# Editing a nanobody against a bacterial DUF861 protein

The target is a DUF861 domain-containing protein from bacteria.

Target sequence: MRATRDELPILFGAEPATVRGADWEGLRAMIVSLPAGTDLAPVLKGLPNDLCPCPHWGYVLKGRIRVTYAEGEEILRAGDLFYLPPGHTPLVEEDVEFVEFSRPAEHQAVLDVVERNVAAAGAA

Starting nanobody: EVQLVESGGGLVQAGGSLRLSCVASGIAISLLQIAWYRQPPGNERDWVATINNKEIFYADSVKGRFTVSRDNAKNTLYLQMNSLEPEDTATYYCWDFLLMIWGQGTLVTVSS

Predicted complex (target, then binder):
């Protein structure tokens, strides 16, 4: 099975910030687009230590992401194969597109928190 | 309901300056991560600049000419555009990541 970015259903967001993906044989396969300046820290409130606990495996297609851990940070760039262990927060430095694989249950738990934080902000 | 409204667009000569405003309503602008985008006639929207709680980011094409600032008391984000060139002609939009909403846009025309 295969899909292009535009064939994948949106799991969260709307252009220019989308998480598109499908659950294939026990993995969530995703193509993620996020604009420069996107900081996920505010929408991760309520997760353990306010950090994303979902491990991510992936590959950066374009752009640059600063990933902050409890101690330290790293920069991901186009052409990088990556693994993000639990306990991370991304900040997008250039418009990014990347492929990501995660376990569906762990990823969905993060999305549920993100959706609640977005809904709470909009209900002011 | 939350809304973003751009204003301040108009016709300006090359080399001139213009300041755009993005006014937020329904939420404090300090809670938002706002980007400026622009759409040149007949082209795709291009990212211009973003302000979040940590930093301000600029596209290479506008660095040194454009400045973003925020006035929390007026719930307004500004885009100061200096040394304008005809290539800066576009409809300018503000966009918020947190709520994923767009403003309606304000047209900037830079004549040579």
């Amino acid at each position: 099975m295969r899909a292009t970015r535009d064939e994948l259903p949106i799991l969260f967001g709307a252009e220019p910030a989308t998480v598109r993906g499908a659950d294939w044989e026990g993995l969530r396969a995703m193509i993620v687009s996020l604009p420069a300046g996107t900081d996920l820290a505010p929408v991760l409130k309520g997760l353990p230590n306010d950090l994303c606990p979902c491990p991510h495996w992936g590959y950066v297609l374009k752009g640059r992401i600063r990933v902050t851990y409890a101690e330290g940070e790293e920069i991901l760039r186009a052409g990088d194969l990556f693994y993000l262990p639990p306990g991370h927060t991304p900040l997008v430095e250039e418009d990014v597109e990347f492929v990501e694989f995660s376990r569906p249950a762990e990823h969905q738990a993060v999305l549920d928190v993100v959706e609640r934080n977005v809904a709470a902000a909009g209900a002011a | 309901e939350v809304q973003l409204v751009e204003s301040g667009g108009g016709l300006v000569q090359a080399g001139g300056s213009l300041r755009l405003s993005c006014v937020a309503s329904g939420i404090a602008i300090s809670l938002l991560q706002i980007a400026w985008y622009r759409q040149p006639p007949g082209n795709e929207r291009d990212w211009v600049a973003t302000i979040n709680n940590k930093e301000i980011f600029y596209a290479d094409s506008v660095k040194g000419r454009f400045t973003v600032s925020r006035d929390n008391a007026k719930n307004t984000l500004y885009l100061q555009m200096n040394s304008l060139e005809p290539e800066d002609t576009a409809t300018y939009y503000c966009w918020d990541f947190l709520l994923m909403i767009w403003g309606q846009g304000t047209l900037v025309t830079v004549s040579s």

Every structure and outcome here is a computed prediction, and none has been checked by experiment.

## The CDRs and the target's P35–D39 loop

What does N52L/W95L do to the starting nanobody? In CDR2, N52 hydrogen-bonds to the backbone of target G37, while W95 in CDR3 lies against target P16, A17 and P35. The calculation strongly disfavors the pair, and the starting design remains the running best. The variant has no reliable placement on the target. Leucine lacks both asparagine's polar amide and tryptophan's broad ring, so either loss could be responsible.

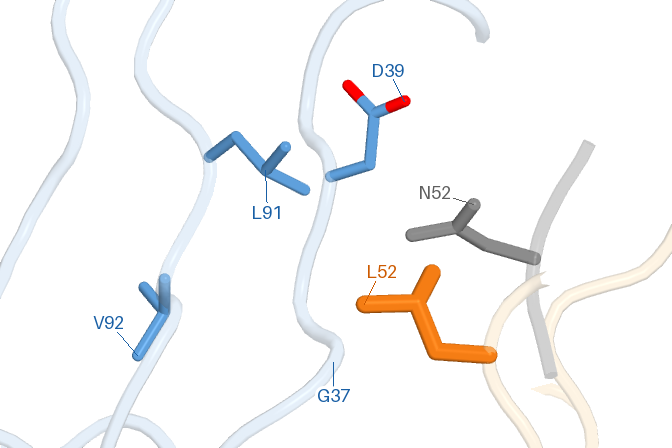
N52L near target G37, D39, L91 and V92, with the old side chain in gray, the new one in orange and target residues in blue. Only one of the repeated predictions is pictured each time, with dashes for its possible hydrogen bonds; some don't hold up in repeat predictions, and the text doesn't count them.

How does I27F/E55N fare? I27 in CDR1 only grazes target A121, and E55 in CDR2 forms a salt bridge with target R66. This variant is a poorer predicted binder and is set aside. Its position on the target is uncertain. Removing the charge opposite R66 is a plausible cause, though the bulkier residue in CDR1 may contribute.

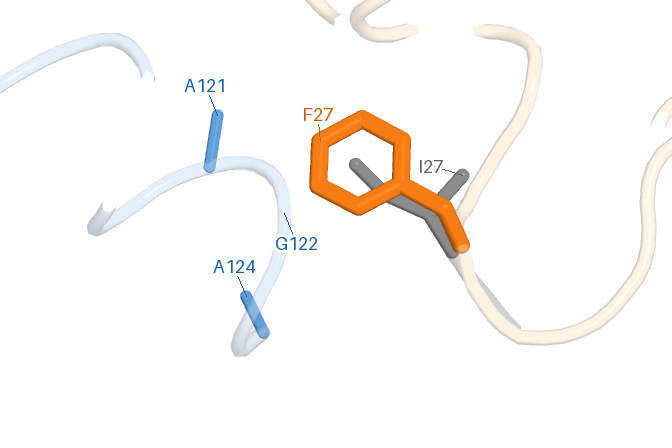
I27F beside target A121, G122 and A124.

What about N53Q, at a CDR2 position with no lasting contact with the target? The modelled interface improves, and this design becomes the running best. The longer glutamine just reaches target P42, while the binder's K54 and F97 lose their packing against target D39 and L40, respectively. These contacts do not readily explain the gain.

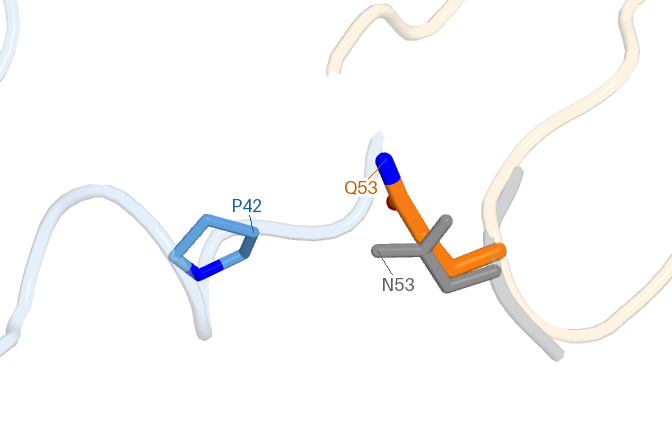
N53Q shown with target P42.

With N53Q in place, what follows from L99D? L99 in CDR3 rests on A121 and G122, in a helix near the target's C-terminus. The edit is predicted to impair binding severely and is dropped. Aspartate only skims target V118, A121 and G122, and the neighboring binder residues L98 and M100 lose their packing on target A121 and A14. A negative charge probably suits this patch poorly, since none of its residues offers a countercharge to repay the cost of shedding water.

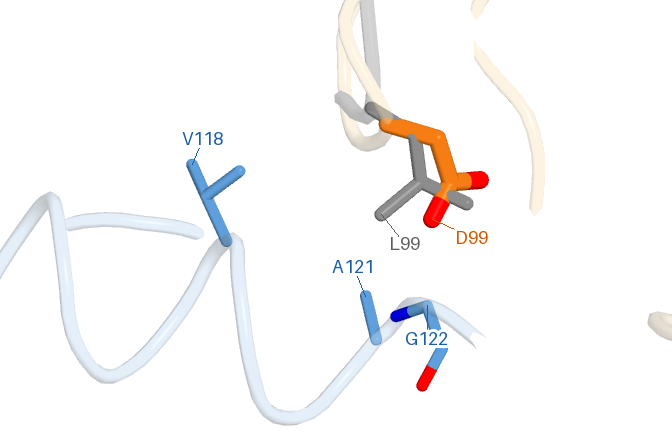
L99D next to target V118, A121 and G122.

How does the interface respond to N52S alone, which replaces the CDR2 amide bonded to the backbone of target G37? In the model it deteriorates sharply, so N52 stays. Serine settles against target D39 without making that bond, and binder K54 loses its salt bridge to D39, although F97 regains target L40. Serine can form hydrogen bonds, but it is likely too short for this one.

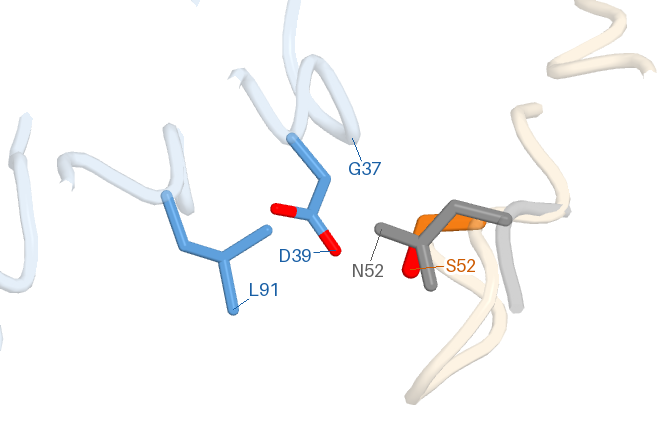
N52S among target G37, D39 and L91.

What happens with E55D, which keeps the charge of the CDR2 residue paired with target R66? The result is expected to be a much weaker binder and is not kept. Aspartate holds no consistent contact with the target, though binder F97 again picks up target L40. Being one carbon shorter, it apparently cannot carry its charge far enough to form the salt bridge.

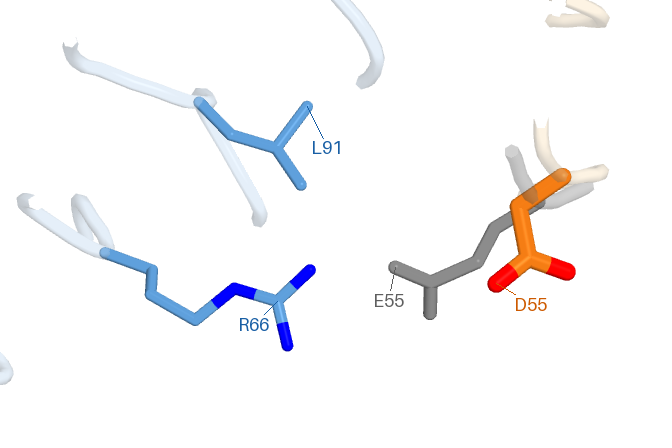
E55D with target R66 and L91.

Where does N52E/F97Y lead? N52 supplies the bond to target G37, and F97 in CDR3 sits against target A17 and T38. This step is heavily disfavored by the calculation, leaving the running best unchanged. No dependable binding geometry emerges. Glutamate puts a negative charge near target D39, and tyrosine adds a hydroxyl to a packed ring, but the two effects cannot be separated here.

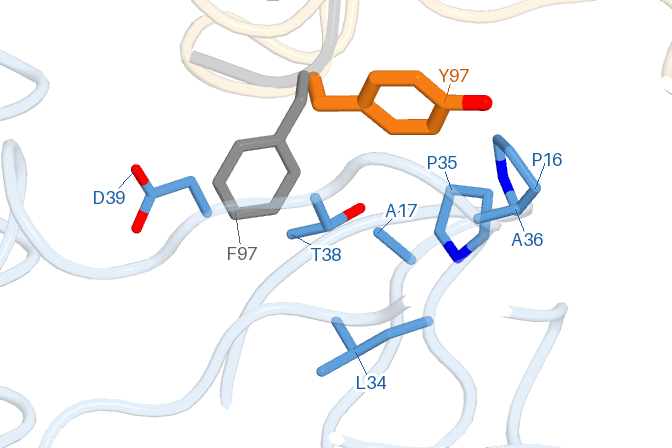
F97Y, with the variant laid onto the earlier design's pose, amid target residues including A17, L34, P35 and T38.

## CDR3 and the target's helices

What comes of A28P/L99T? A28 in CDR1 has no regular partner on the target, whereas L99 in CDR3 lies on target A121 and G122. The pair is predicted to improve binding, and both edits join N53Q in the running best.

Proline likewise stays off the target, and threonine touches A121 and G122 lightly. The binder's framework residue V2 now meets target G122, while L98 loses its packing on target A121, and M100 on target G13 and A14. Proline may stiffen CDR1, or a small, uncharged threonine may let the nanobody settle differently against the helix. Neither edit can be credited alone.

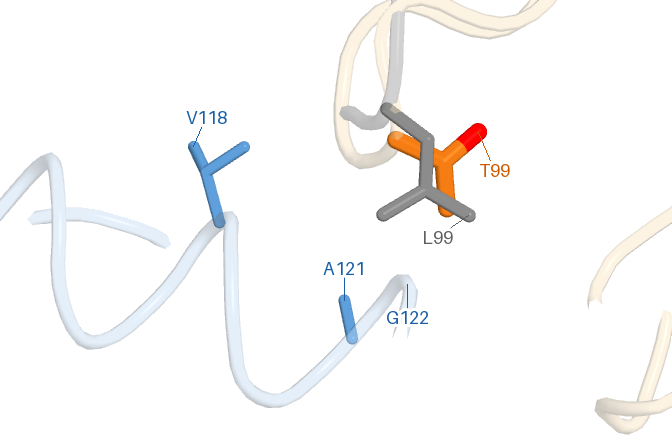
L99T alongside target V118, A121 and G122.

What is the effect of F97Q/L98G in CDR3? At this point F97 contacts target A17, T38 and L40, and L98 brushes target P42, V43, V118 and A121. The variant is a far poorer predicted binder and is discarded. The model cannot place it with confidence. Two adjacent hydrophobic side chains are gone and glycine makes a loop more flexible, so both packing and loop shape may suffer.

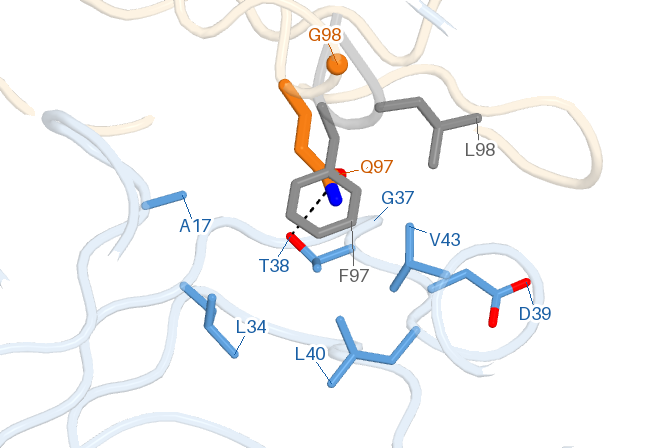
F97Q/L98G with target residues including A17, T38, L40 and V43.

And F97N by itself, exchanging the ring that lies on target A17, T38 and L40 for a small amide? The modelled interface deteriorates, so phenylalanine is retained. Asparagine hydrogen-bonds to target T38 and the backbone of A36, and still packs against T38. Binder M100 regains target G13, but W95 loses target A17 and P35, and I27 loses target A121. The new hydrogen bonds seem not to make up for the lost nonpolar packing.

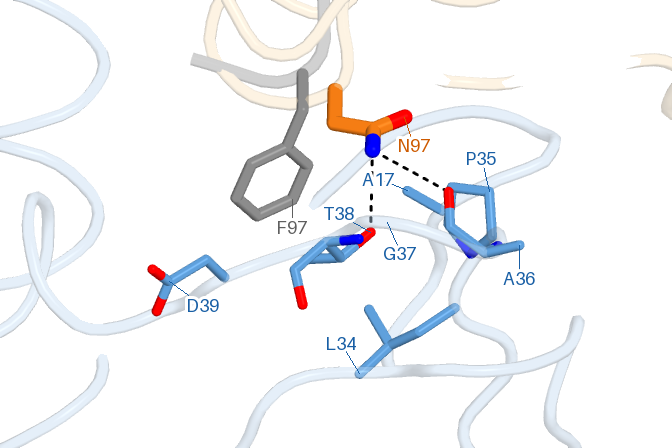
F97N surrounded by target A17, L34 and P35 through D39.

## Around target D39

What does Q33N change? Q33 in CDR1 both leans on target D39 and hydrogen-bonds to its backbone. Binding is predicted to be much weaker, and the edit is rejected. Asparagine retains only a faint contact with D39. The amide is the same but sits one carbon closer to the binder's backbone, which suggests that reach is the problem.

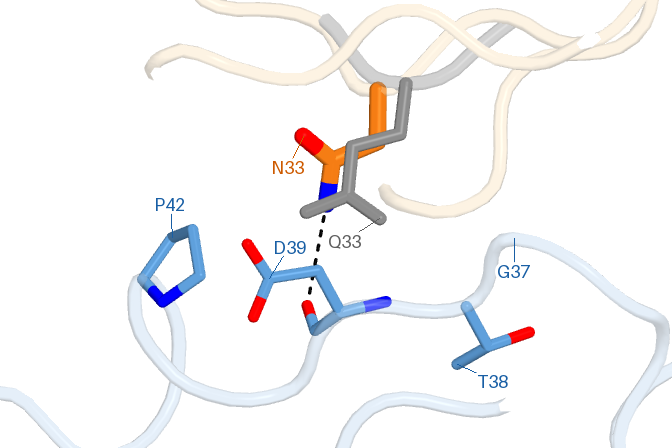
Q33N facing target G37, T38, D39 and P42.

How does K54H compare, given that K54 in CDR2 forms a salt bridge with the same target aspartate? It is disfavored by the calculation, and the running best keeps its lysine. Histidine makes only glancing contact with D39. Shorter and mostly uncharged at neutral pH, it probably cannot reproduce lysine's attraction to the carboxylate.

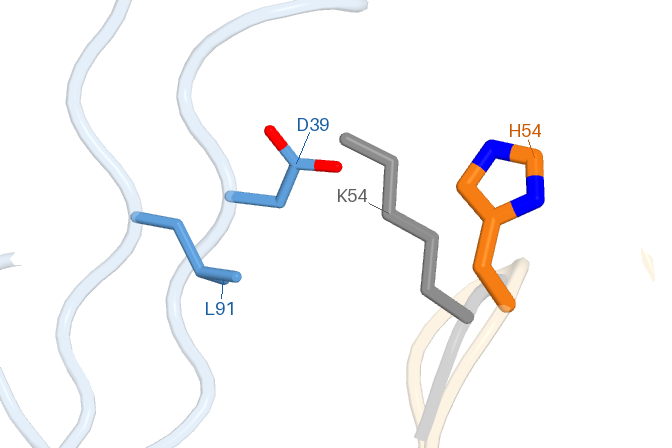
K54H near target D39 and L91.

## The nonpolar surface under CDR3

What results from L98I, where the CDR3 leucine lightly touches target P42, V43, V118 and A121? This is a better predicted binder, and it takes over as the running best. Isoleucine packs against P42, and binder M100 recovers its contact with target G13. The two side chains are isomers, so the likely explanation is shape: branching nearer the backbone may fit the proline ring more snugly.

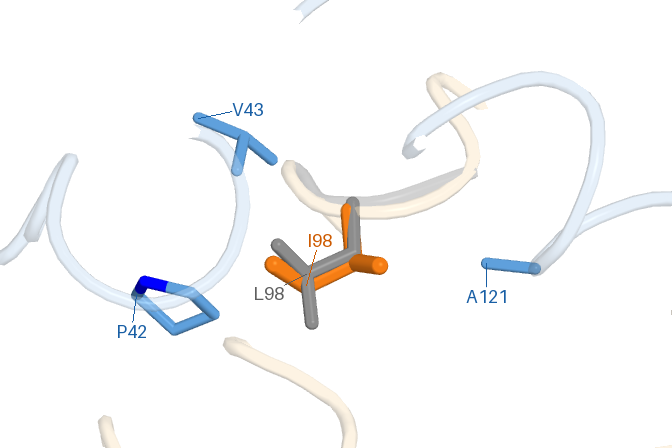
L98I beside target P42, V43 and A121.

How does F97Y do on its own? The CDR3 phenylalanine now rests against target A17, T38, L40 and V43. The edit is predicted to impair binding greatly and is not carried forward. No well-defined complex is obtained. With a hydroxyl as the only difference, this largely nonpolar site probably lacks either the room for it or a suitable hydrogen-bond partner.

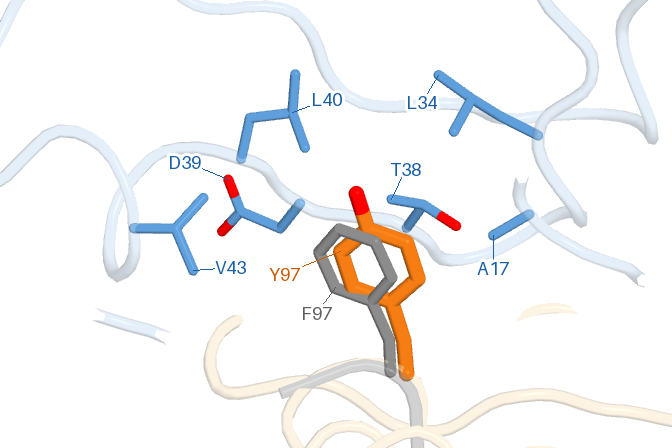
F97Y among target A17, L34, T38, D39, L40 and V43.

What does I27L/I98F bring? I27 in CDR1 sits on target A121, and I98 in CDR3 on target P42. The modelled interface deteriorates markedly, so both isoleucines remain. Leucine shifts to target A124, and phenylalanine spreads across target P42, V43 and A121. Meanwhile binder V2 loses target G122, F97 loses target V43, and T99 loses target A121. The larger ring may gain its contacts by displacing its neighbors, although I27L could share the blame.

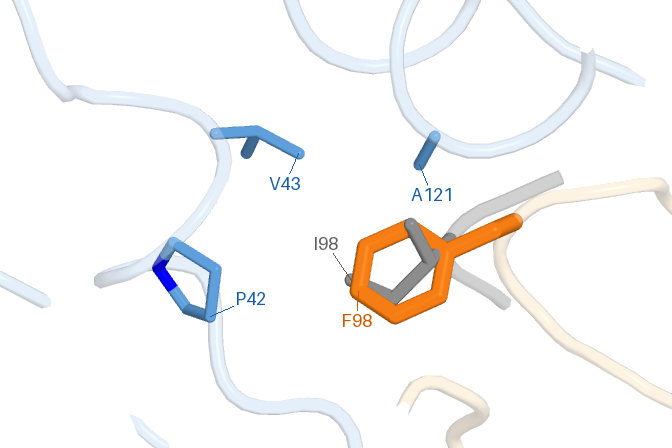
I98F with target P42, V43 and A121.

What happens with Q33H/M100H? Q33 in CDR1 holds the backbone of target D39, and M100 in CDR3 lies across target F12, G13 and A17. The calculation strongly disfavors this step, and the running best stands. The variant finds no convincing position on the target. A rigid, polar histidine might miss glutamine's hydrogen bond, fit methionine's nonpolar site badly, or both.

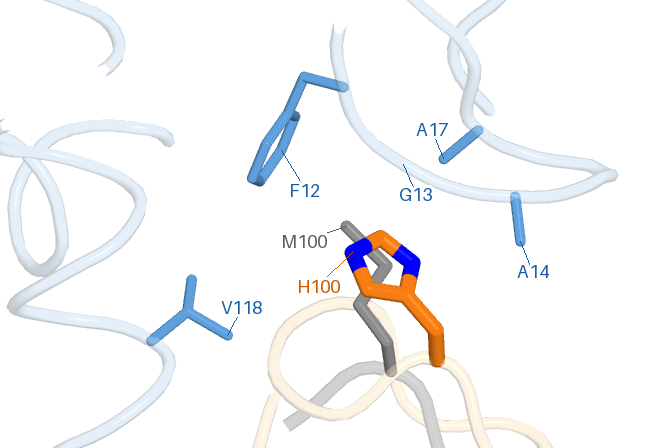
M100H near target F12, G13, A14, A17 and V118.

## The whole interface

The best design overall carries A28P/N53Q/L98I/L99T. It is a far better predicted binder than the starting nanobody, and its interface is modelled with confidence.

Final sequence: EVQLVESGGGLVQAGGSLRLSCVASGIPISLLQIAWYRQPPGNERDWVATINQKEIFYADSVKGRFTVSRDNAKNTLYLQMNSLEPEDTATYYCWDFITMIWGQGTLVTVSS

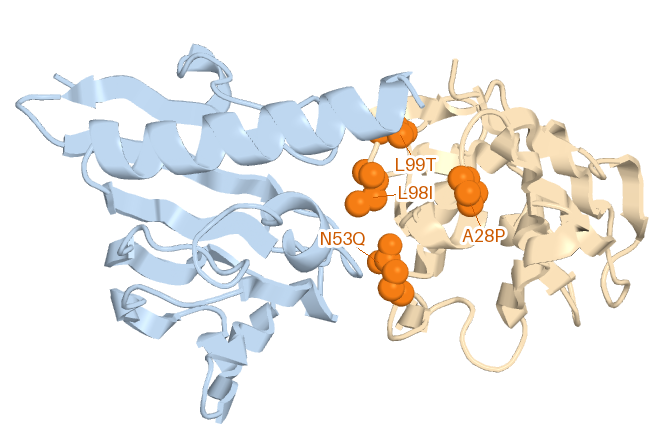
The final complex, with the target in pale blue, the binder in pale orange and side chains that differ from the start as orange spheres.

Along the target's A36–D39 stretch, the predictions favor polar side chains of just the right length. Binder Q33, T50 and N52 hydrogen-bond to the backbone of target D39, A36 and G37, respectively, while K54 and E55 form salt bridges with target D39 and R66. Shortening the side chain at binder position 33, 52 or 55 is heavily disfavored even when its chemistry stays similar, and lysine is preferred to histidine at 54.

In CDR3, they favor closely fitted, uncharged side chains: phenylalanine at 97 against target A17, T38, L40 and V43, and isoleucine at 98 against target P42. Threonine at 99, on target A121 and G122, is favored in combination with proline at 28. Binder W95 and M100 cover the target's F12–A17 loop, and I27 meets target A121, though these three are only edited alongside other positions. The binder's V2, Y37, W47, F57 and W102 add packing and, like T50, are untested.

The predictions argue against a hydroxyl or a small amide at binder position 97 and against aspartate at 99. What they favor is keeping the hydrogen bonds, salt bridges and aromatic core intact while making modest changes around them, such as glutamine at 53.